# Mutational analysis of a nanobody modelled against SpoVG

The target is septation protein SpoVG from Planctomycetes bacterium Pla163.

Target sequence: MTAPLVTDVRITAALRQDQDRGLLAYVSCTVAGVLRIDGLTVRRTRSGDTRLSLPARRDRRGLEHPYFEPLDAATERALEEAVLAALLGAGEGENS

Starting nanobody, numbered sequentially along the chain: EVQLVESGGGLVQAGGSLRLSCVASGITIGNNLMAWYRQPPGNERDWVATILEDITFYADSVKGRFTVSRDNAKNTLYLQMNSLEPEDTATYYCWDRDNRIWGQGTLVTVSS

All structures and effects described here are computer predictions, and none has been measured.

Variant 1. The pair L33I and L52A is predicted to hurt binding. In the starting nanobody, Leu33 of CDR1 rests against Leu87 in a target helix, and Leu52 of CDR2 covers Ile11 and Ala13 in a target strand. The variant has no reliable bound position, so its new contacts are unknown. Alanine probably leaves the hydrophobic strand patch uncovered, while isoleucine branches closer to the backbone than leucine and may fit differently. The starting design remains the parent sequence.

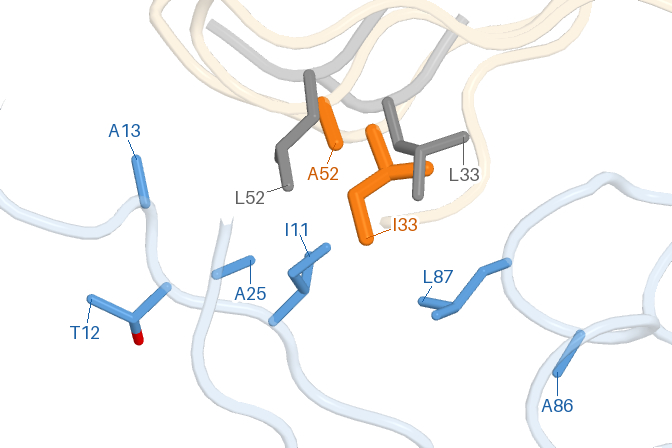
L33I and L52A near target Ile11, Ala13 and Leu87, with old side chains in gray, new ones in orange and target residues in blue. Throughout, dashed lines are the polar contacts of just the one model drawn; some don't hold up in repeat predictions, and the text doesn't count them.

Variant 2. With L52I and D54K swapped in, the nanobody ends up a weaker predicted binder. Both mutations lie in CDR2, where Asp54 of the parent forms a salt bridge with target Arg16. Lysine would replace that attraction with two nearby positive charges, and isoleucine would reshape the surface that meets target Ile11 and Ala13. Either could explain why the variant docks unreliably, and neither is kept.

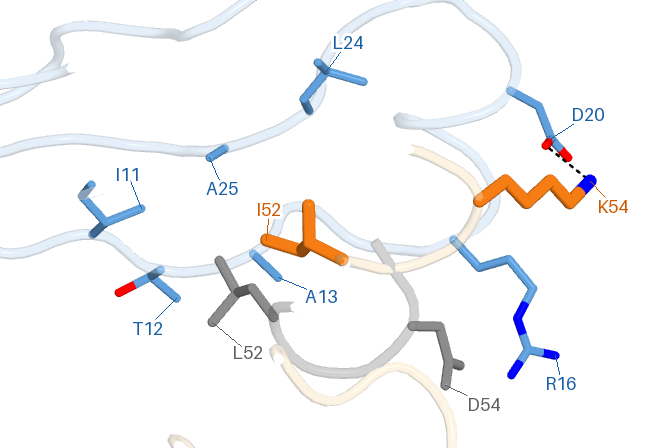
L52I and D54K beside target Ile11, Ala13 and Arg16.

Variant 3. Our calculations indicate that T56Y with R100N favors complex formation. The direct contacts do not explain the gain: CDR2 position 56 only grazes target Arg44 as either threonine or tyrosine, and CDR3 position 100 has no persistent partner before or after. An indirect effect on loop shape or overall charge is possible. Both mutations enter the parent sequence.

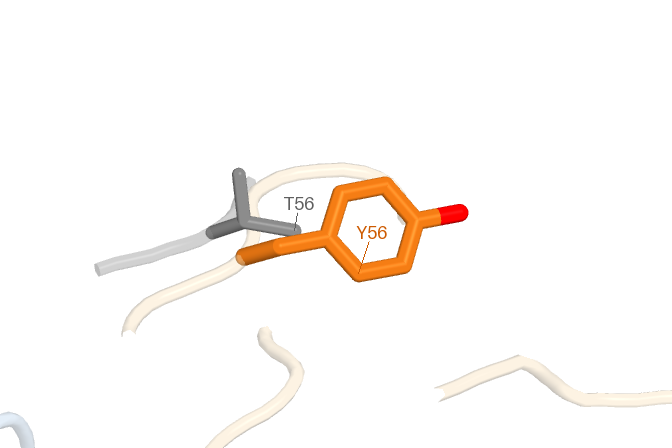
T56Y, with no target residue near enough to be drawn.

Variant 4. The combination of T50Q, Y56I and R97F seems, in the prediction, to hurt binding severely. Thr50 of the parent's CDR2 lies against target Leu87 and hydrogen bonds to its backbone. Arg97 in CDR3 bonds to the backbone of target Val9 and leans on Ala86. Glutamine may be too long to reproduce the first bond, and a phenylalanine side chain cannot form the second. The peripheral Tyr56 is also lost. No dependable complex emerges, and the parent sequence stands.

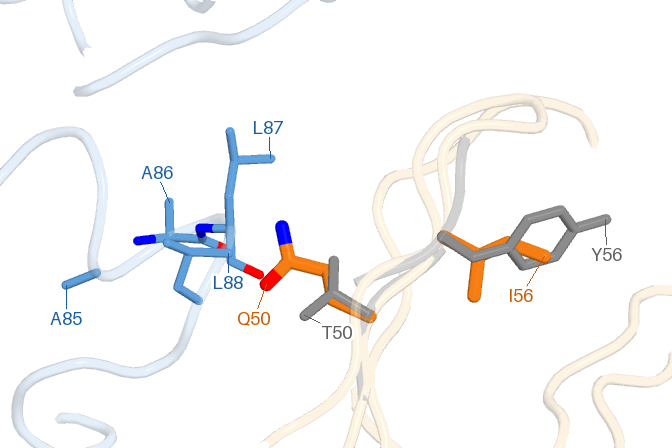
T50Q and Y56I, overlaid on the parent's pose near target Ala86, Leu87 and Leu88.

Variant 5. Introducing E53A and I55L gives a much weaker predicted binder, with no settled position on the target. In the parent's CDR2, Glu53 contacts target Ala13, and Ile55 sits among Ala13, Gln19 and Leu24. Alanine removes most of the side chain at 53, whereas leucine keeps the size and hydrophobicity at 55 but moves the branch point. This variant cannot separate the two effects and is dropped.

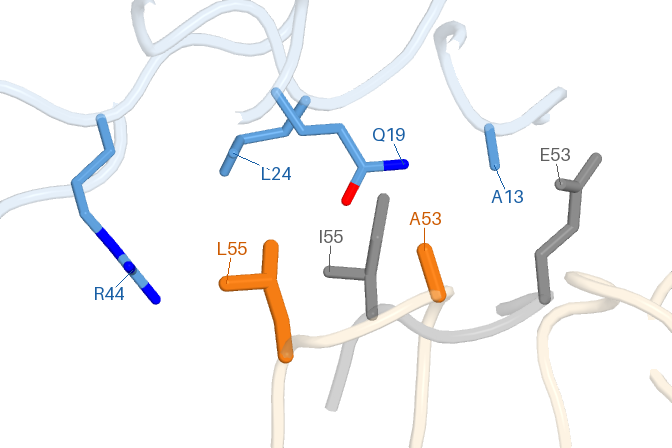
E53A and I55L with target Ala13, Gln19 and Leu24.

Variant 6. By calculation, T50W with F57W strongly disfavors complex formation. Phe57 in the parent's CDR2 touches target Leu24, Leu87 and Leu88, a hydrophobic cluster well suited to a phenyl ring, and Thr50 meets the same Leu87. Two bulky indole rings probably crowd this site and sacrifice the threonine's hydrogen bond, although the modelled placement is too uncertain to confirm this. The parent sequence is unchanged.

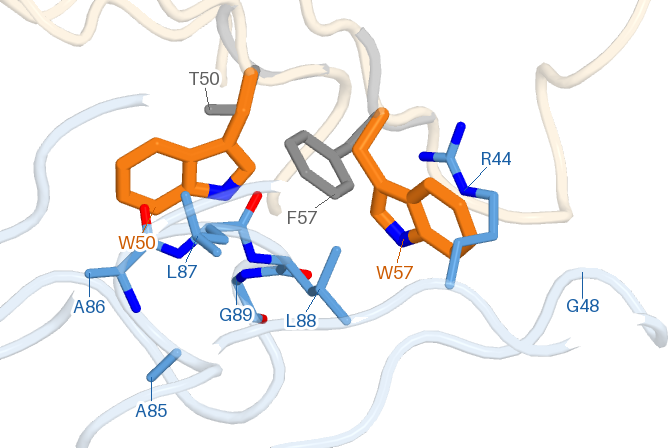
T50W and F57W, superimposed on the parent's pose beside target Arg44, Leu87 and Leu88.

Variant 7. Together, L33H and I55L appear to hurt modelled binding. In the current parent, the nanobody's Leu33 contacts target Ile11, and a polar imidazole is plausibly a poorer partner for that aliphatic side chain. Leucine again replaces the Ile55 that meets target Ala13, Gln19 and Leu24. The variant yields no trustworthy contacts that would apportion the loss, and it is not retained.

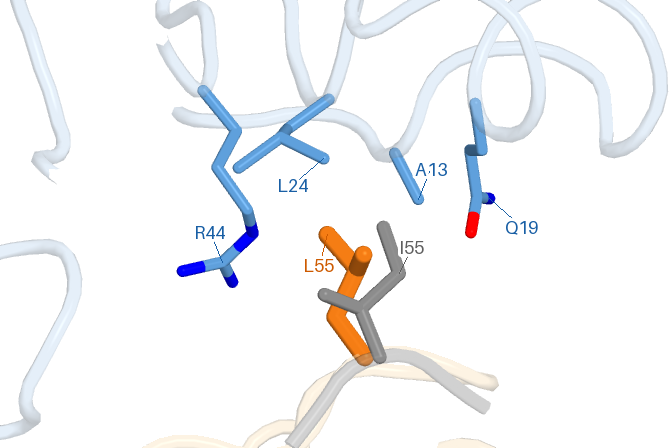
I55L next to target Ala13, Gln19 and Leu24.

Variant 8. Swapping in L33P and L52Q leaves a far weaker binder in the prediction. The two parent leucines both contact target Ile11, and Leu52 also covers Ala13. Proline shortens the side chain and constrains the backbone, while glutamine brings a polar amide to a nonpolar surface. Losing both leucine contacts may be why no clear binding position is found. The parent keeps both residues.

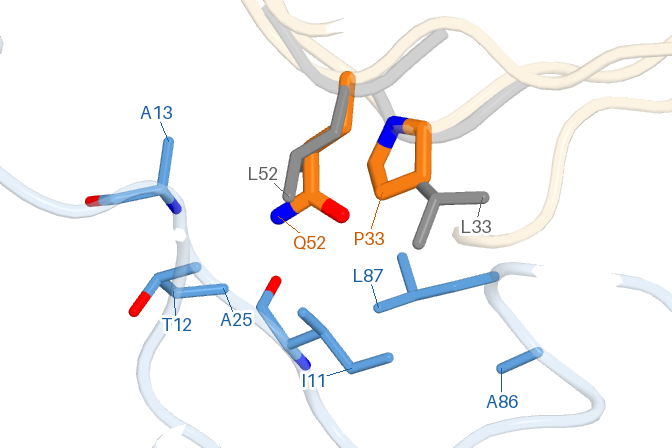
L33P and L52Q, placed on the parent's pose near target Ile11, Ala13 and Leu87.

Variant 9. The calculations indicate that D54T with R97V markedly disfavors the complex, whose geometry becomes uncertain. The nanobody's Asp54 makes only glancing contact with target Arg16 and Gln19 in this parent, while Arg97 reaches the Val9 backbone and Ala86. Valine is short and has no side-chain hydrogen bond donor, so it may fail to span these two sites. Threonine could also disturb the CDR2 turn. Neither mutation is carried forward.

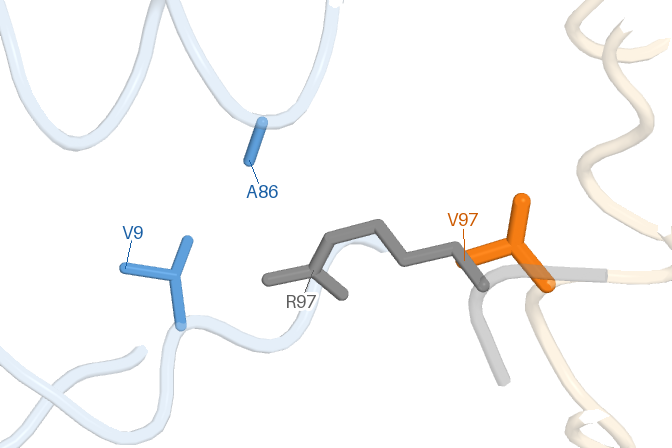
R97V with target Val9 and Ala86.

Variant 10. The pair L33A and F57M is expected to hurt binding substantially. Alanine probably cannot reach target Ile11 as Leu33 does. Methionine remains hydrophobic, but it lacks the flat, rigid face that Phe57 presents to target Leu24, Leu87 and Leu88. Packing may therefore loosen at two places, consistent with the lack of a well-defined complex. The variant is discarded.

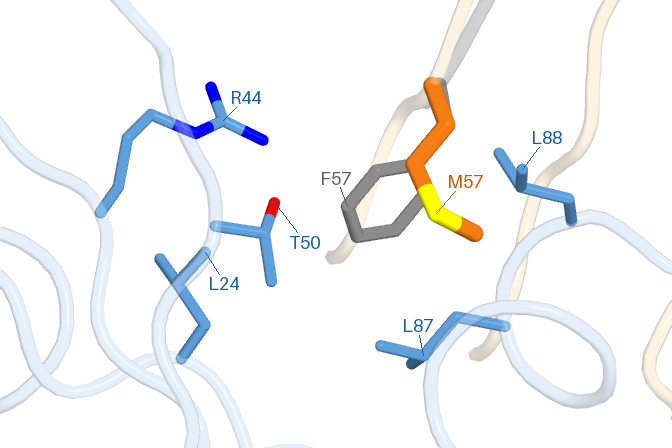
F57M among target Leu24, Leu87 and Leu88.

Variant 11. With L33G and T50E in place, the nanobody becomes a much weaker predicted binder and cannot be positioned reliably. Glycine removes the side chain that touches target Ile11. Glutamate replaces the small hydroxyl-bearing residue that bonds to the backbone of target Leu87, and burying its charge beside a leucine would probably be costly. The parent sequence is retained.

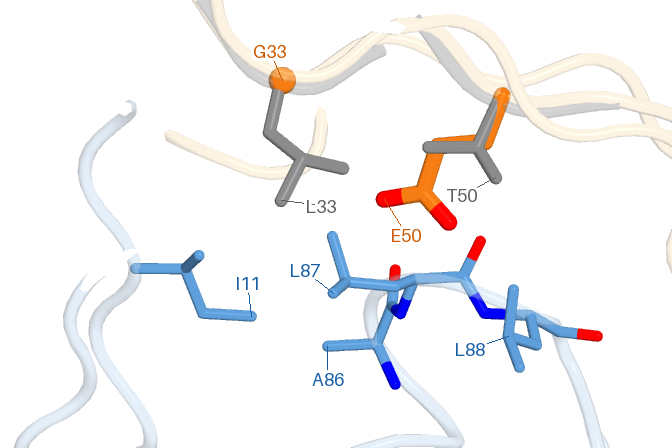
L33G and T50E, overlaid on the parent's pose beside target Ile11 and Leu87.

Variant 12. Our calculations show L52R with I55V strongly disfavoring complex formation. Arginine puts a long, charged side chain where Leu52 covers target Ile11 and Ala13. Valine is one carbon smaller than Ile55 and may fill the space among target Ala13, Gln19 and Leu24 less completely. These remain inferences, since the variant has no credible docked arrangement, and it is set aside.

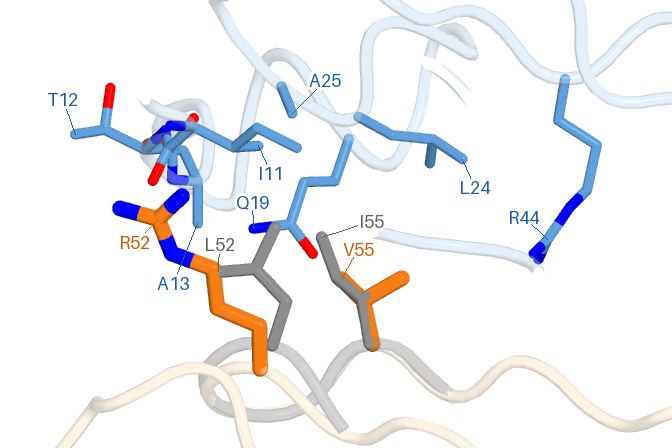
L52R and I55V, superimposed on the parent's pose near target Ile11, Ala13, Gln19 and Leu24.

Variant 13. The pair I55L and R97H is predicted to help binding. Leu55 keeps the contacts with target Ala13, Gln19 and Leu24. His97 gives up the hydrogen bond to the target Val9 backbone and instead rests against both Val9 and Ala86, so that bond appears dispensable. Elsewhere, the nanobody's Leu33 gains target Ala86, Leu52 gains Thr12 and Asp54 hydrogen bonds to Gln19, while Phe57 loses Leu87. Neither mutation can be credited alone. Leucine is evidently tolerated at 55 here, which casts suspicion on E53A and L33H in variants 5 and 7, unless His97 compensates for it. This variant becomes the parent sequence.

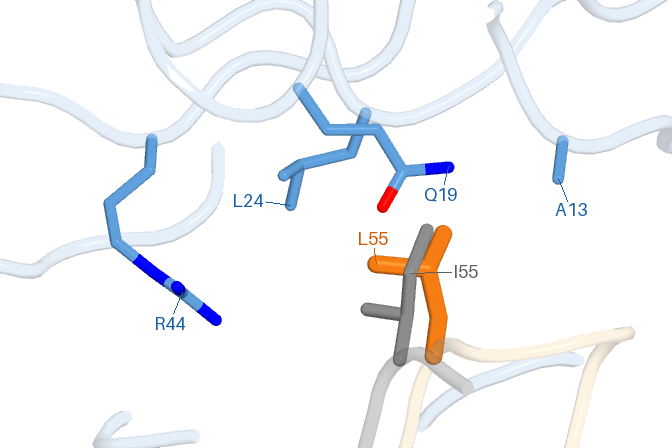
I55L alongside target Ala13, Gln19 and Leu24.

Variant 14. Substituting L55N, F57A and D98E produces a far weaker binder in the model, without a consistent bound position. Leu55 and Phe57 of the parent both contact target Leu24, and Phe57 also meets Leu88. Asparagine and alanine would remove much of that hydrophobic cover. In CDR3, Asp98 engages target Arg10 through a salt bridge and a backbone hydrogen bond, and glutamate keeps the charge but extends its reach. Lost packing seems the likelier cause, though it is not isolated. All three mutations are dropped.

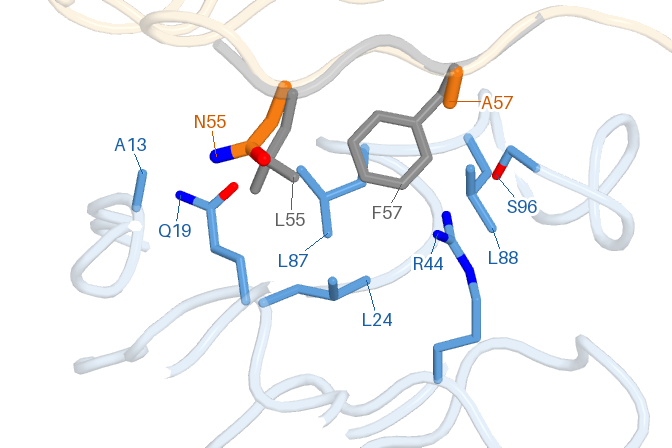
L55N and F57A, placed on the parent's pose near target Gln19, Leu24 and Leu88.

Variant 15. The calculations indicate that N31D, D54N and N100T together favor complex formation. Asp54 in this parent forms a salt bridge with target Arg16 and a hydrogen bond with Gln19. The similarly shaped but neutral Asn54 keeps only the hydrogen bond, suggesting that a negative charge is not required here. Nanobody positions 31, in CDR1, and 100 have no lasting target contacts in either sequence. Phe57 regains target Leu87 as Leu33 loses contact with it. These shifts do not clearly account for the gain, and all three mutations join the parent sequence.

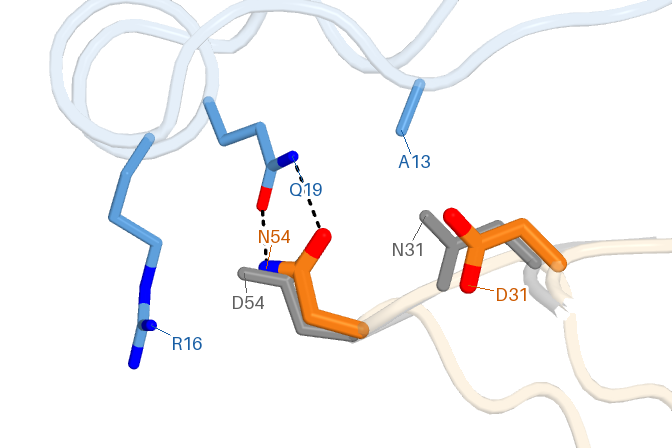
N31D and D54N, with target Ala13, Arg16 and Gln19.

Variant 16. The combination of L33I, E53D and F57V seems to hurt predicted binding greatly. In the parent, Leu33 bridges target Ile11 and Ala86, Glu53 lies against Ala13 and hydrogen bonds to its backbone, and Phe57 contacts Leu24, Leu87 and Leu88. The first two mutations conserve chemistry but alter shape or reach, and valine is probably too small to span three leucines. No reliable complex is obtained, and the parent sequence stands.

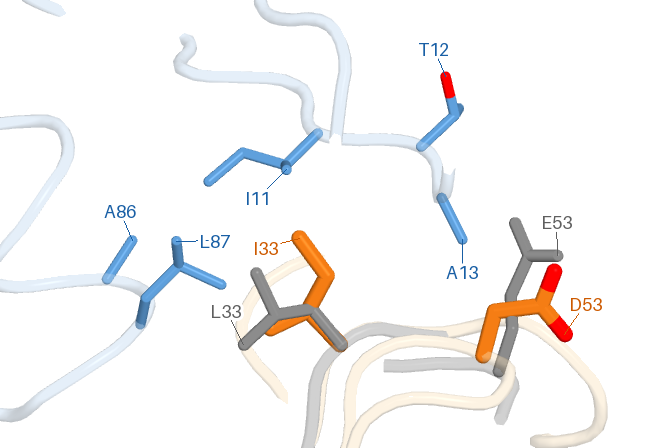
L33I and E53D, overlaid on the parent's pose near target Ile11, Ala13 and Ala86.

Variant 15 is the best design overall, differing from the start by N31D, D54N, I55L, T56Y, R97H and R100T. It is predicted to bind far better than the starting nanobody, although its modelled interface is only moderately certain.

Final sequence: EVQLVESGGGLVQAGGSLRLSCVASGITIGDNLMAWYRQPPGNERDWVATILENLYFYADSVKGRFTVSRDNAKNTLYLQMNSLEPEDTATYYCWDHDNTIWGQGTLVTVSS

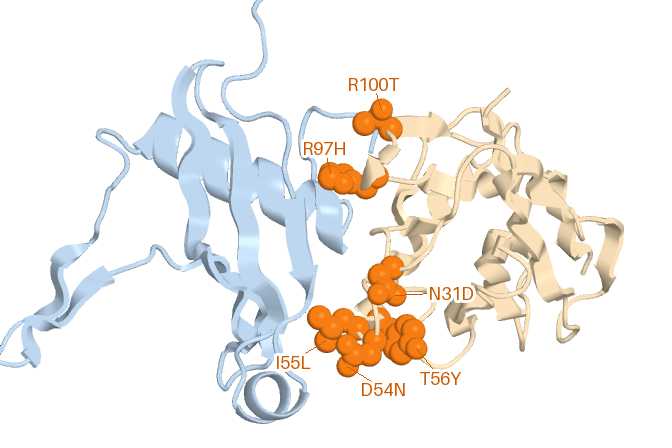
The final complex, with the target in pale blue, the nanobody in pale orange and the side chains that differ from the start as orange spheres.

The predictions favor a binder that covers the hydrophobic surface formed by target Ile11, Ala13 and Leu24 on the strands and Ala86, Leu87 and Leu88 on a helix. CDR2 supplies most of that cover, with leucine at 52, leucine or isoleucine at 55 and phenylalanine at 57. Leu33 adds contacts with target Ile11 and Ala86, framework Trp47 meets Leu88 and Gly89, and the compact His97 ring lies against Val9 and Ala86.

The favored polar contacts are a small hydroxyl-bearing residue at 50 for the target Leu87 backbone, glutamate at 53 by the Ala13 backbone, and asparagine or aspartate at 54 for Gln19. A salt bridge to target Arg16 appears optional. The predictions argue against shrinking the hydrophobic side chains or making them polar, enlarging or charging position 50, and placing a positive charge at 54. Every variant that alters position 33, 50, 52, 53 or 57 fares worse, even with conservative replacements, but because all variants combine mutations, each individual preference remains an inference.